Student: How does a nanobody grip a site where small alanines and serines and greasy leucines lie among charged side chains? The target is a phosphopantetheine-binding protein from Streptomyces.

Target: MTKNSDQWNSGDFSVESNLHPSGASAGAAVDLAESLWSEILGPDADTGTGFLENGGDSFRAVLLTTRLYELTGREVEYLDVLEADGAAAIARLLTTDTPGS

Starting nanobody: QVKLQQSGGGLVQPGGSLRLSCAASESIAHAIRMGWYRQAPGNQRELVATINILGIITYADSVKGRFTISRDNAKNTVYLQMNNLEPGDTAVYYCNLQLLLPSGGLVDYWGQGTQVTVSS

Structure prediction before any mutation:
Amino acid sequence: MTKNSDQWNSGDFSVESNLHPSGASAGAAVDLAESLWSEILGPDADTGTGFLENGGDSFRAVLLTTRLYELTGREVEYLDVLEADGAAAIARLLTTDTPGS
Amino acid sequence: QVKLQQSGGGLVQPGGSLRLSCAASESIAHAIRMGWYRQAPGNQRELVATINILGIITYADSVKGRFTISRDNAKNTVYLQMNNLEPGDTAVYYCNLQLLLPSGGLVDYWGQGTQVTVSS
């Protein structure tokens, strides 16, 4: 019998992952952050420049935090969004493991 | 815990089509991203197609226009329709589901893999 029992059974069981980002998982947070950046600031917004530099304001920052909460349950401070120097900063806020930060 | 069961795949001639399915044991509505990756012998696992919670789709350049990802939240299933297959598409295909926990942790779930072989 061949040694592919792991392959045969892998789809029937889930393994609890640890809470640390992995390569594929970290990419998902960046992907979401960039998609929201474009949704809130417009399709021409530069993900590599700041929220305010892309025409962001307090209203749009609150909208972004509201959308994040609706989608993920994650609470993010609107001031952290205003001060974000790019979409990657939003991704880092999403993957912080401390509640209420 | 989420279990991902893959189906589809197999041997096909160049130019042929296959449809891969990945059924989740729980709701996929809250996955921040889900998709398909592939790994050929001797290569790193590479992204093929993803769809995020906002519905934004990304394809690898090599499959763009030939592959289509879709999701059916009612069936907790993600699909990959593969058309006009080429020998270079030969690989083990893995589905992936990514969750963001309320505490900020990320959790990956992977399917068992399904072989796709494109050969005359």

Tutor: It has to cover the nonpolar patches without burying polar groups unpartnered. Every structure and binding effect here is a computed estimate, not a measurement. Numbering runs sequentially along each chain, not by an antibody scheme.

Student: Each round swaps nanobody residues in the incumbent, the best design so far. What does R33L+G104S do? R33 in CDR1 hydrogen-bonds to the backbone of target A24 and rests on A28, while G104 in CDR3 grazes target R74 and L94 to T96.

Tutor: It is predicted to weaken binding greatly, leaving no reliable pose. Leucine cannot make arginine's hydrogen bond, though either swap could be responsible.

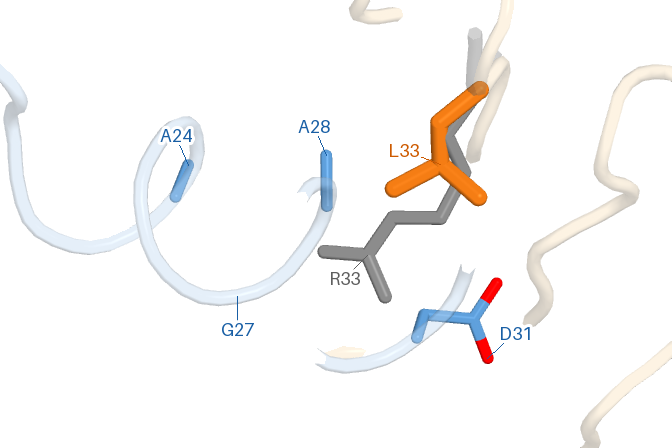
R33L overlaid on the earlier pose near target A24, G27, A28 and D31, with the old side chain gray, the new orange and the target's residues blue. Dashes in these pictures mark polar contacts in a single prediction; the text follows the consensus of the predictions, so the two can differ.

Student: And L54V+T58V in CDR2? L54 lies against target L32, S35, L36 and L71, and T58 brushes target D31.

Tutor: The pair is predicted to be very damaging, with no dependable placement. Valine may be too short for that patch, but the two effects cannot be separated.

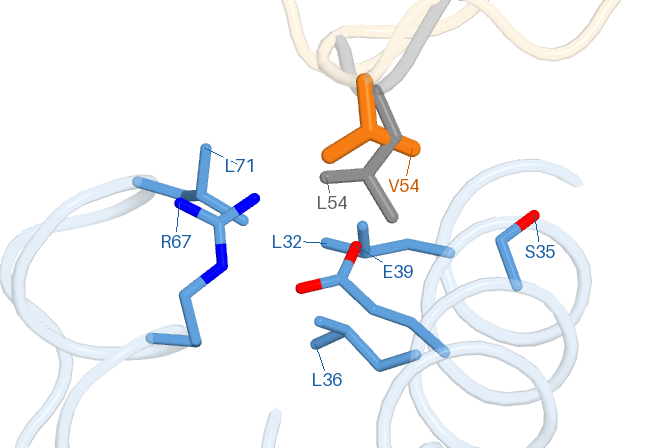
L54V overlaid on the earlier pose near target L32, S35, L36 and L71.

Student: What about L54M, on that same patch?

Tutor: This is predicted to strengthen binding and becomes the incumbent. M54 keeps leucine's contacts and reaches target E39, while the pose shifts and binder I53 gains target L32. A longer, flexible chain probably fits the surface better.

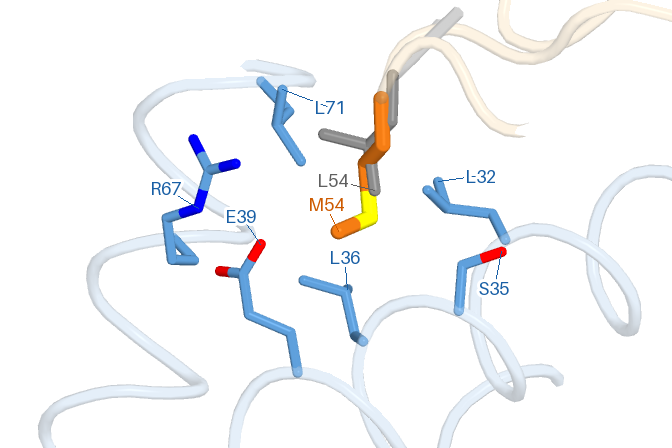
L54M beside target L32, S35, L36, E39 and L71.

Student: R33P+M54L? R33 now leans on target A28 and D31, and M54 covers its patch.

Tutor: Binding is predicted to weaken sharply, and no trustworthy pose emerges. The pair undoes the methionine gain, and proline may also distort CDR1.

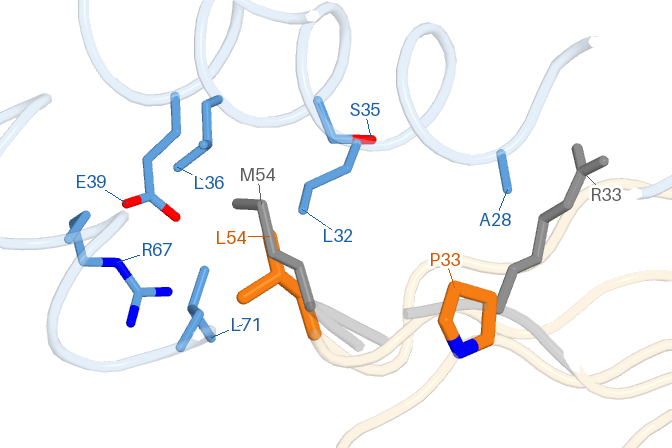
R33P+M54L overlaid on the earlier pose near target A28, L32, L36 and L71.

Student: How does M54F fare against target L32, S35, L36, E39 and L71?

Tutor: It is predicted to be highly damaging, with no convincing pose. Greasiness alone seems insufficient, and a rigid ring probably cannot fit where methionine bends.

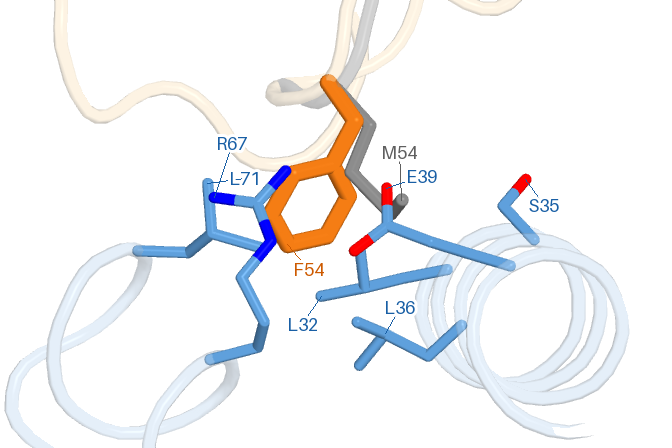
M54F overlaid on the earlier pose near target L32, L36, E39 and L71.

Student: M54L+Q98G changes that methionine along with a CDR3 glutamine resting on target A28.

Tutor: Together they are predicted to weaken binding substantially. In a shifted pose, L54 lacks target S35 and E39, and G98 only skims target S25. Lost packing at both positions may contribute.

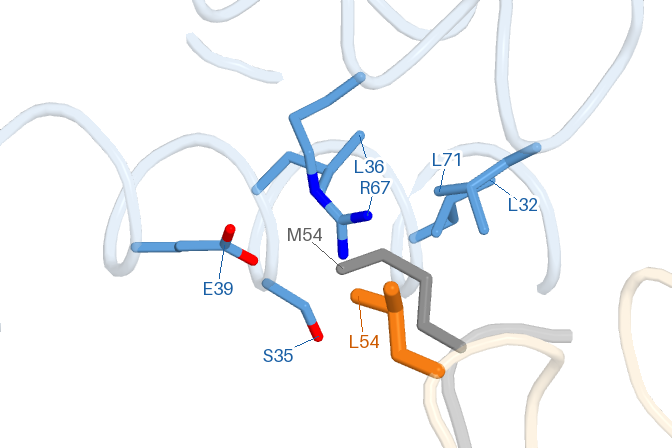
M54L beside target L32, S35, L36, E39 and L71.

Student: S103N+G104S? Both CDR3 residues lightly touch the target around R74 and D97.

Tutor: The pair is predicted to be tolerated, with little change, so the incumbent stays. The pose moves and neither new residue holds a steady contact, suggesting that the old touches matter little.

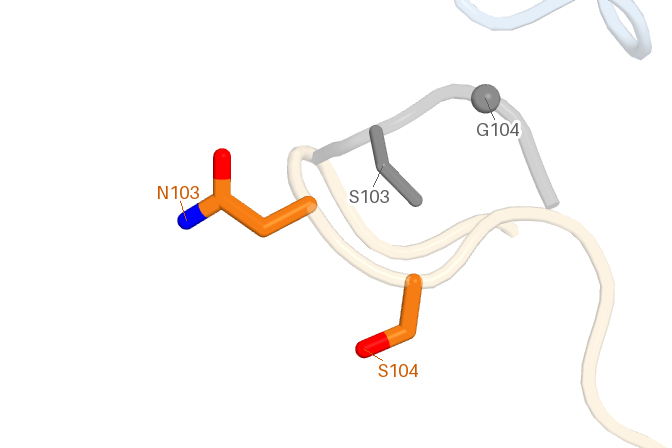
S103N+G104S, with the old binder overlaid on the new pose and no target residue near enough to draw.

Student: I56V+G105I? I56 in CDR2 grazes target S35, and G105 in CDR3 has no stable partner.

Tutor: This is predicted to be advantageous, and both swaps carry forward. V56 still grazes S35, I105 brushes target T96, and in the shifted pose binder P102 gains a backbone hydrogen bond to target R74. The loop may sit better, but neither swap can be credited individually.

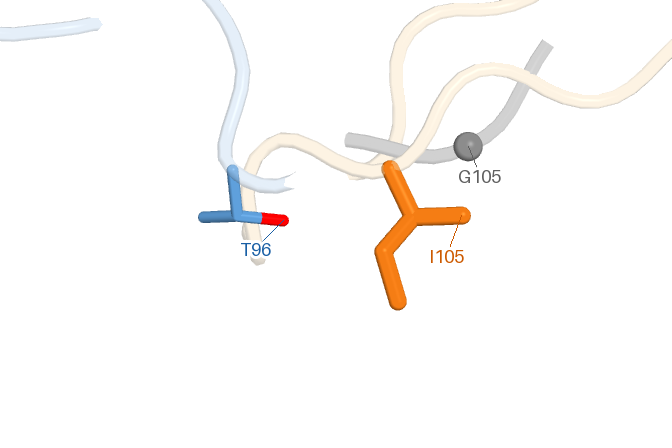
G105I beside target T96.

Student: L100A+I105V? In CDR3, L100 presses against target T72 and R74, and I105 just reaches T96.

Tutor: The pair is predicted to weaken binding severely. Both positions lose steady contact, P102 loses its hydrogen bond, and the nanobody shifts, with its framework R45 meeting target W8. Trimming both side chains probably loosens CDR3's hold.

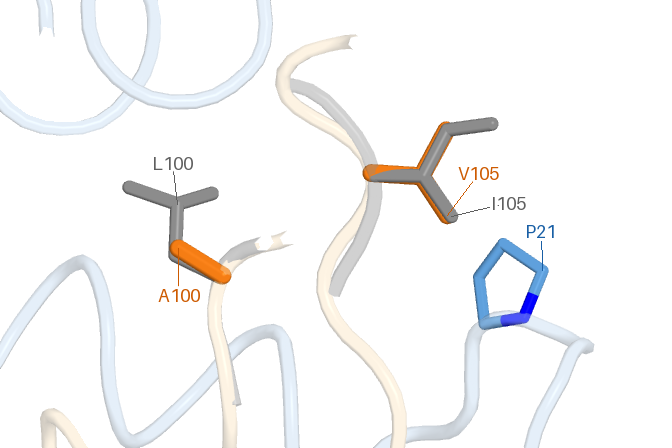
L100A+I105V near target P21, with the old binder overlaid on the new pose.

Student: I32L? This CDR1 isoleucine sits on target A28 and L32.

Tutor: It is predicted to be tolerated, with no clear gain, and is not kept. The pose shifts and leucine lightly touches target A28, A29, L32, T72 and L94. Similar nonpolar bulk apparently serves about equally well.

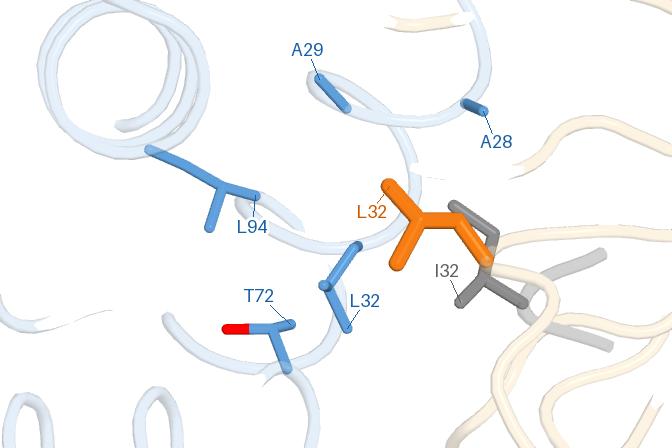
I32L beside target A28, A29, L32, T72 and L94.

Student: G104F+D108G in CDR3? G104 shares a backbone hydrogen bond with target T96, and D108 now only grazes target E16.

Tutor: These are predicted to strengthen binding, giving a new incumbent. F104 keeps that bond and lies against target G73, R74 and T95, while G108 skims target S25. As the pose shifts, binder Q98 hydrogen-bonds to S25 and W110 meets target A24, though binder P102 loses its bond and L106 leaves target T95. Added ring packing or removal of an acid near E16 could each help.

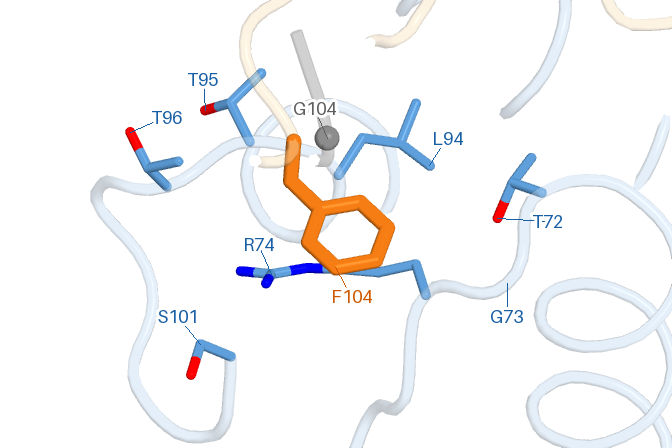
G104F beside target G73, R74, T95 and T96.

Student: L106T, where a CDR3 leucine rests on target S25?

Tutor: That is predicted to be strongly damaging. Threonine still meets S25, but the pose moves, binder Q98 leaves target A24, and F104 loses its bond to target T96. Leucine's bulk may brace the loop.

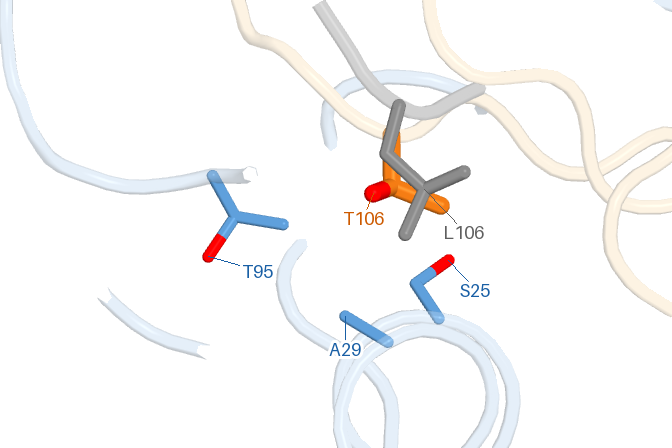
L106T near target S25, A29 and T95, with the old binder overlaid on the new pose.

Student: T58E? The threonine only brushes target D31.

Tutor: It is predicted to weaken binding drastically, with no credible pose. Repulsion between the new glutamate and D31 is a plausible cause.

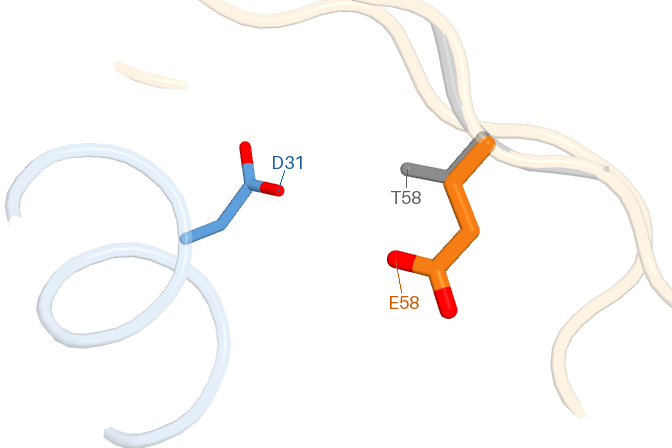
T58E overlaid on the earlier pose near target D31.

Student: And I32S, at the isoleucine covering target A28 and L32?

Tutor: The swap is predicted to be very damaging, and the placement becomes uncertain. Unlike leucine, small polar serine probably leaves that nonpolar patch uncovered.

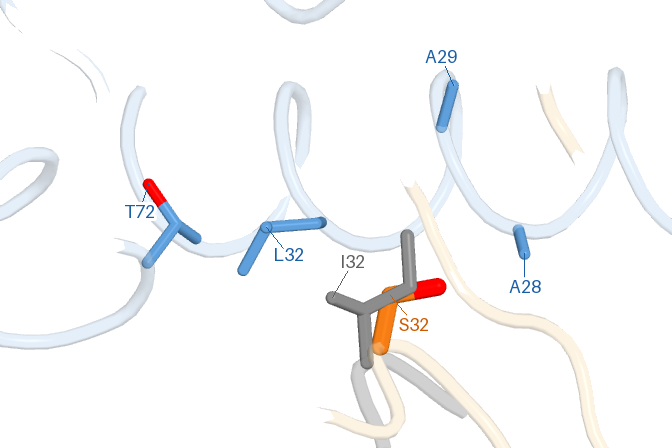
I32S overlaid on the earlier pose near target A28, A29, L32 and T72.

Student: R33H? The arginine now forms a salt bridge with target E16, hydrogen-bonds to the A24 backbone and lies along G27, A28 and D31.

Tutor: Histidine is predicted to weaken binding greatly, leaving no settled pose. Shorter and mostly neutral, it probably cannot replace arginine's reach and charge.

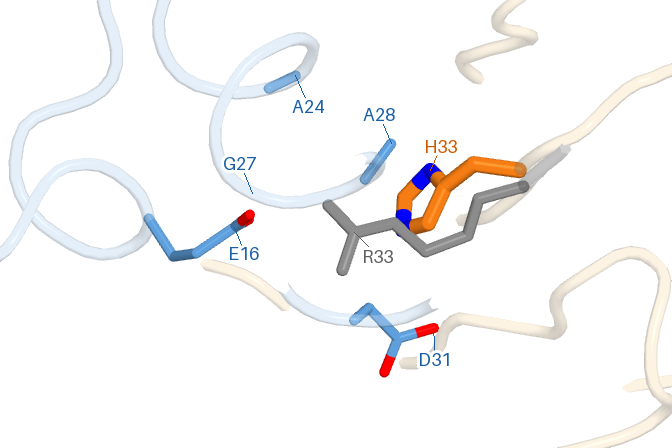
R33H overlaid on the earlier pose near target E16, A24, G27, A28 and D31.

Student: V56I+L106S? V56 grazes target S35, and L106 rests on target S25.

Tutor: This is predicted to be severely damaging. Both contacts persist, but in the shifted pose binder R33 loses its bond to target A24, and F104 leaves target G73 and T95. Round 12 makes position 106 the likelier cause, though it is not isolated here.

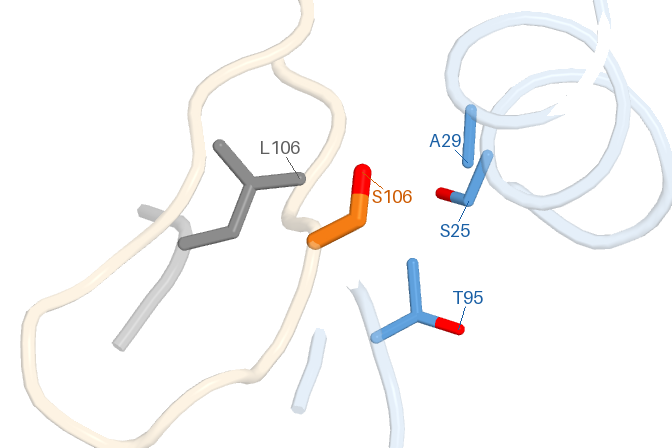
L106S beside target S25, A29 and T95.

Student: Which design comes out best?

Tutor: The round 11 incumbent, carrying L54M+I56V+G104F+G105I+D108G. It has a confidently modelled interface and is predicted to bind far better than the start.

Final nanobody: QVKLQQSGGGLVQPGGSLRLSCAASESIAHAIRMGWYRQAPGNQRELVATINIMGVITYADSVKGRFTISRDNAKNTVYLQMNNLEPGDTAVYYCNLQLLLPSFILVGYWGQGTQVTVSS

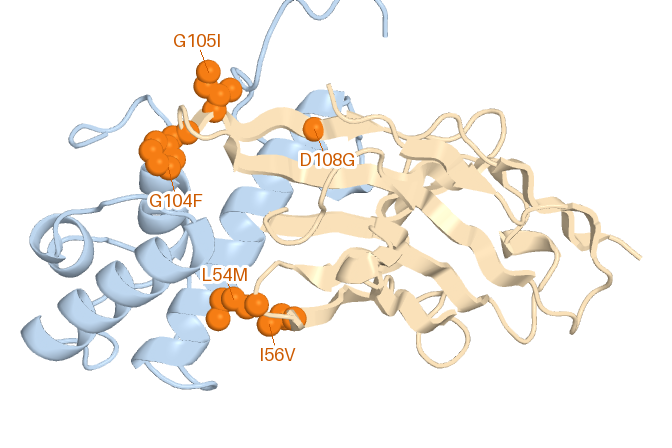
The whole final complex, with the target pale blue, the binder pale orange and side chains that differ from the start as orange spheres.

Student: What does this target want from a binder?

Tutor: The predictions favor flexible methionine at binder position 54 against target L32, L36 and L71, isoleucine or leucine at 32 over target A28, and arginine at 33 reaching target E16 and the A24 backbone. Binder N52 supplies hydrogen bonds to target D31 and S35, though it is never varied. In CDR3 they favor leucine at 106 and, on evidence from paired swaps only, glutamine at 98, leucine at 100 and phenylalanine at 104. They disfavor an aromatic ring at 54, small polar residues at 32 or 106, loss of arginine at 33, and an acid at 58 beside target D31.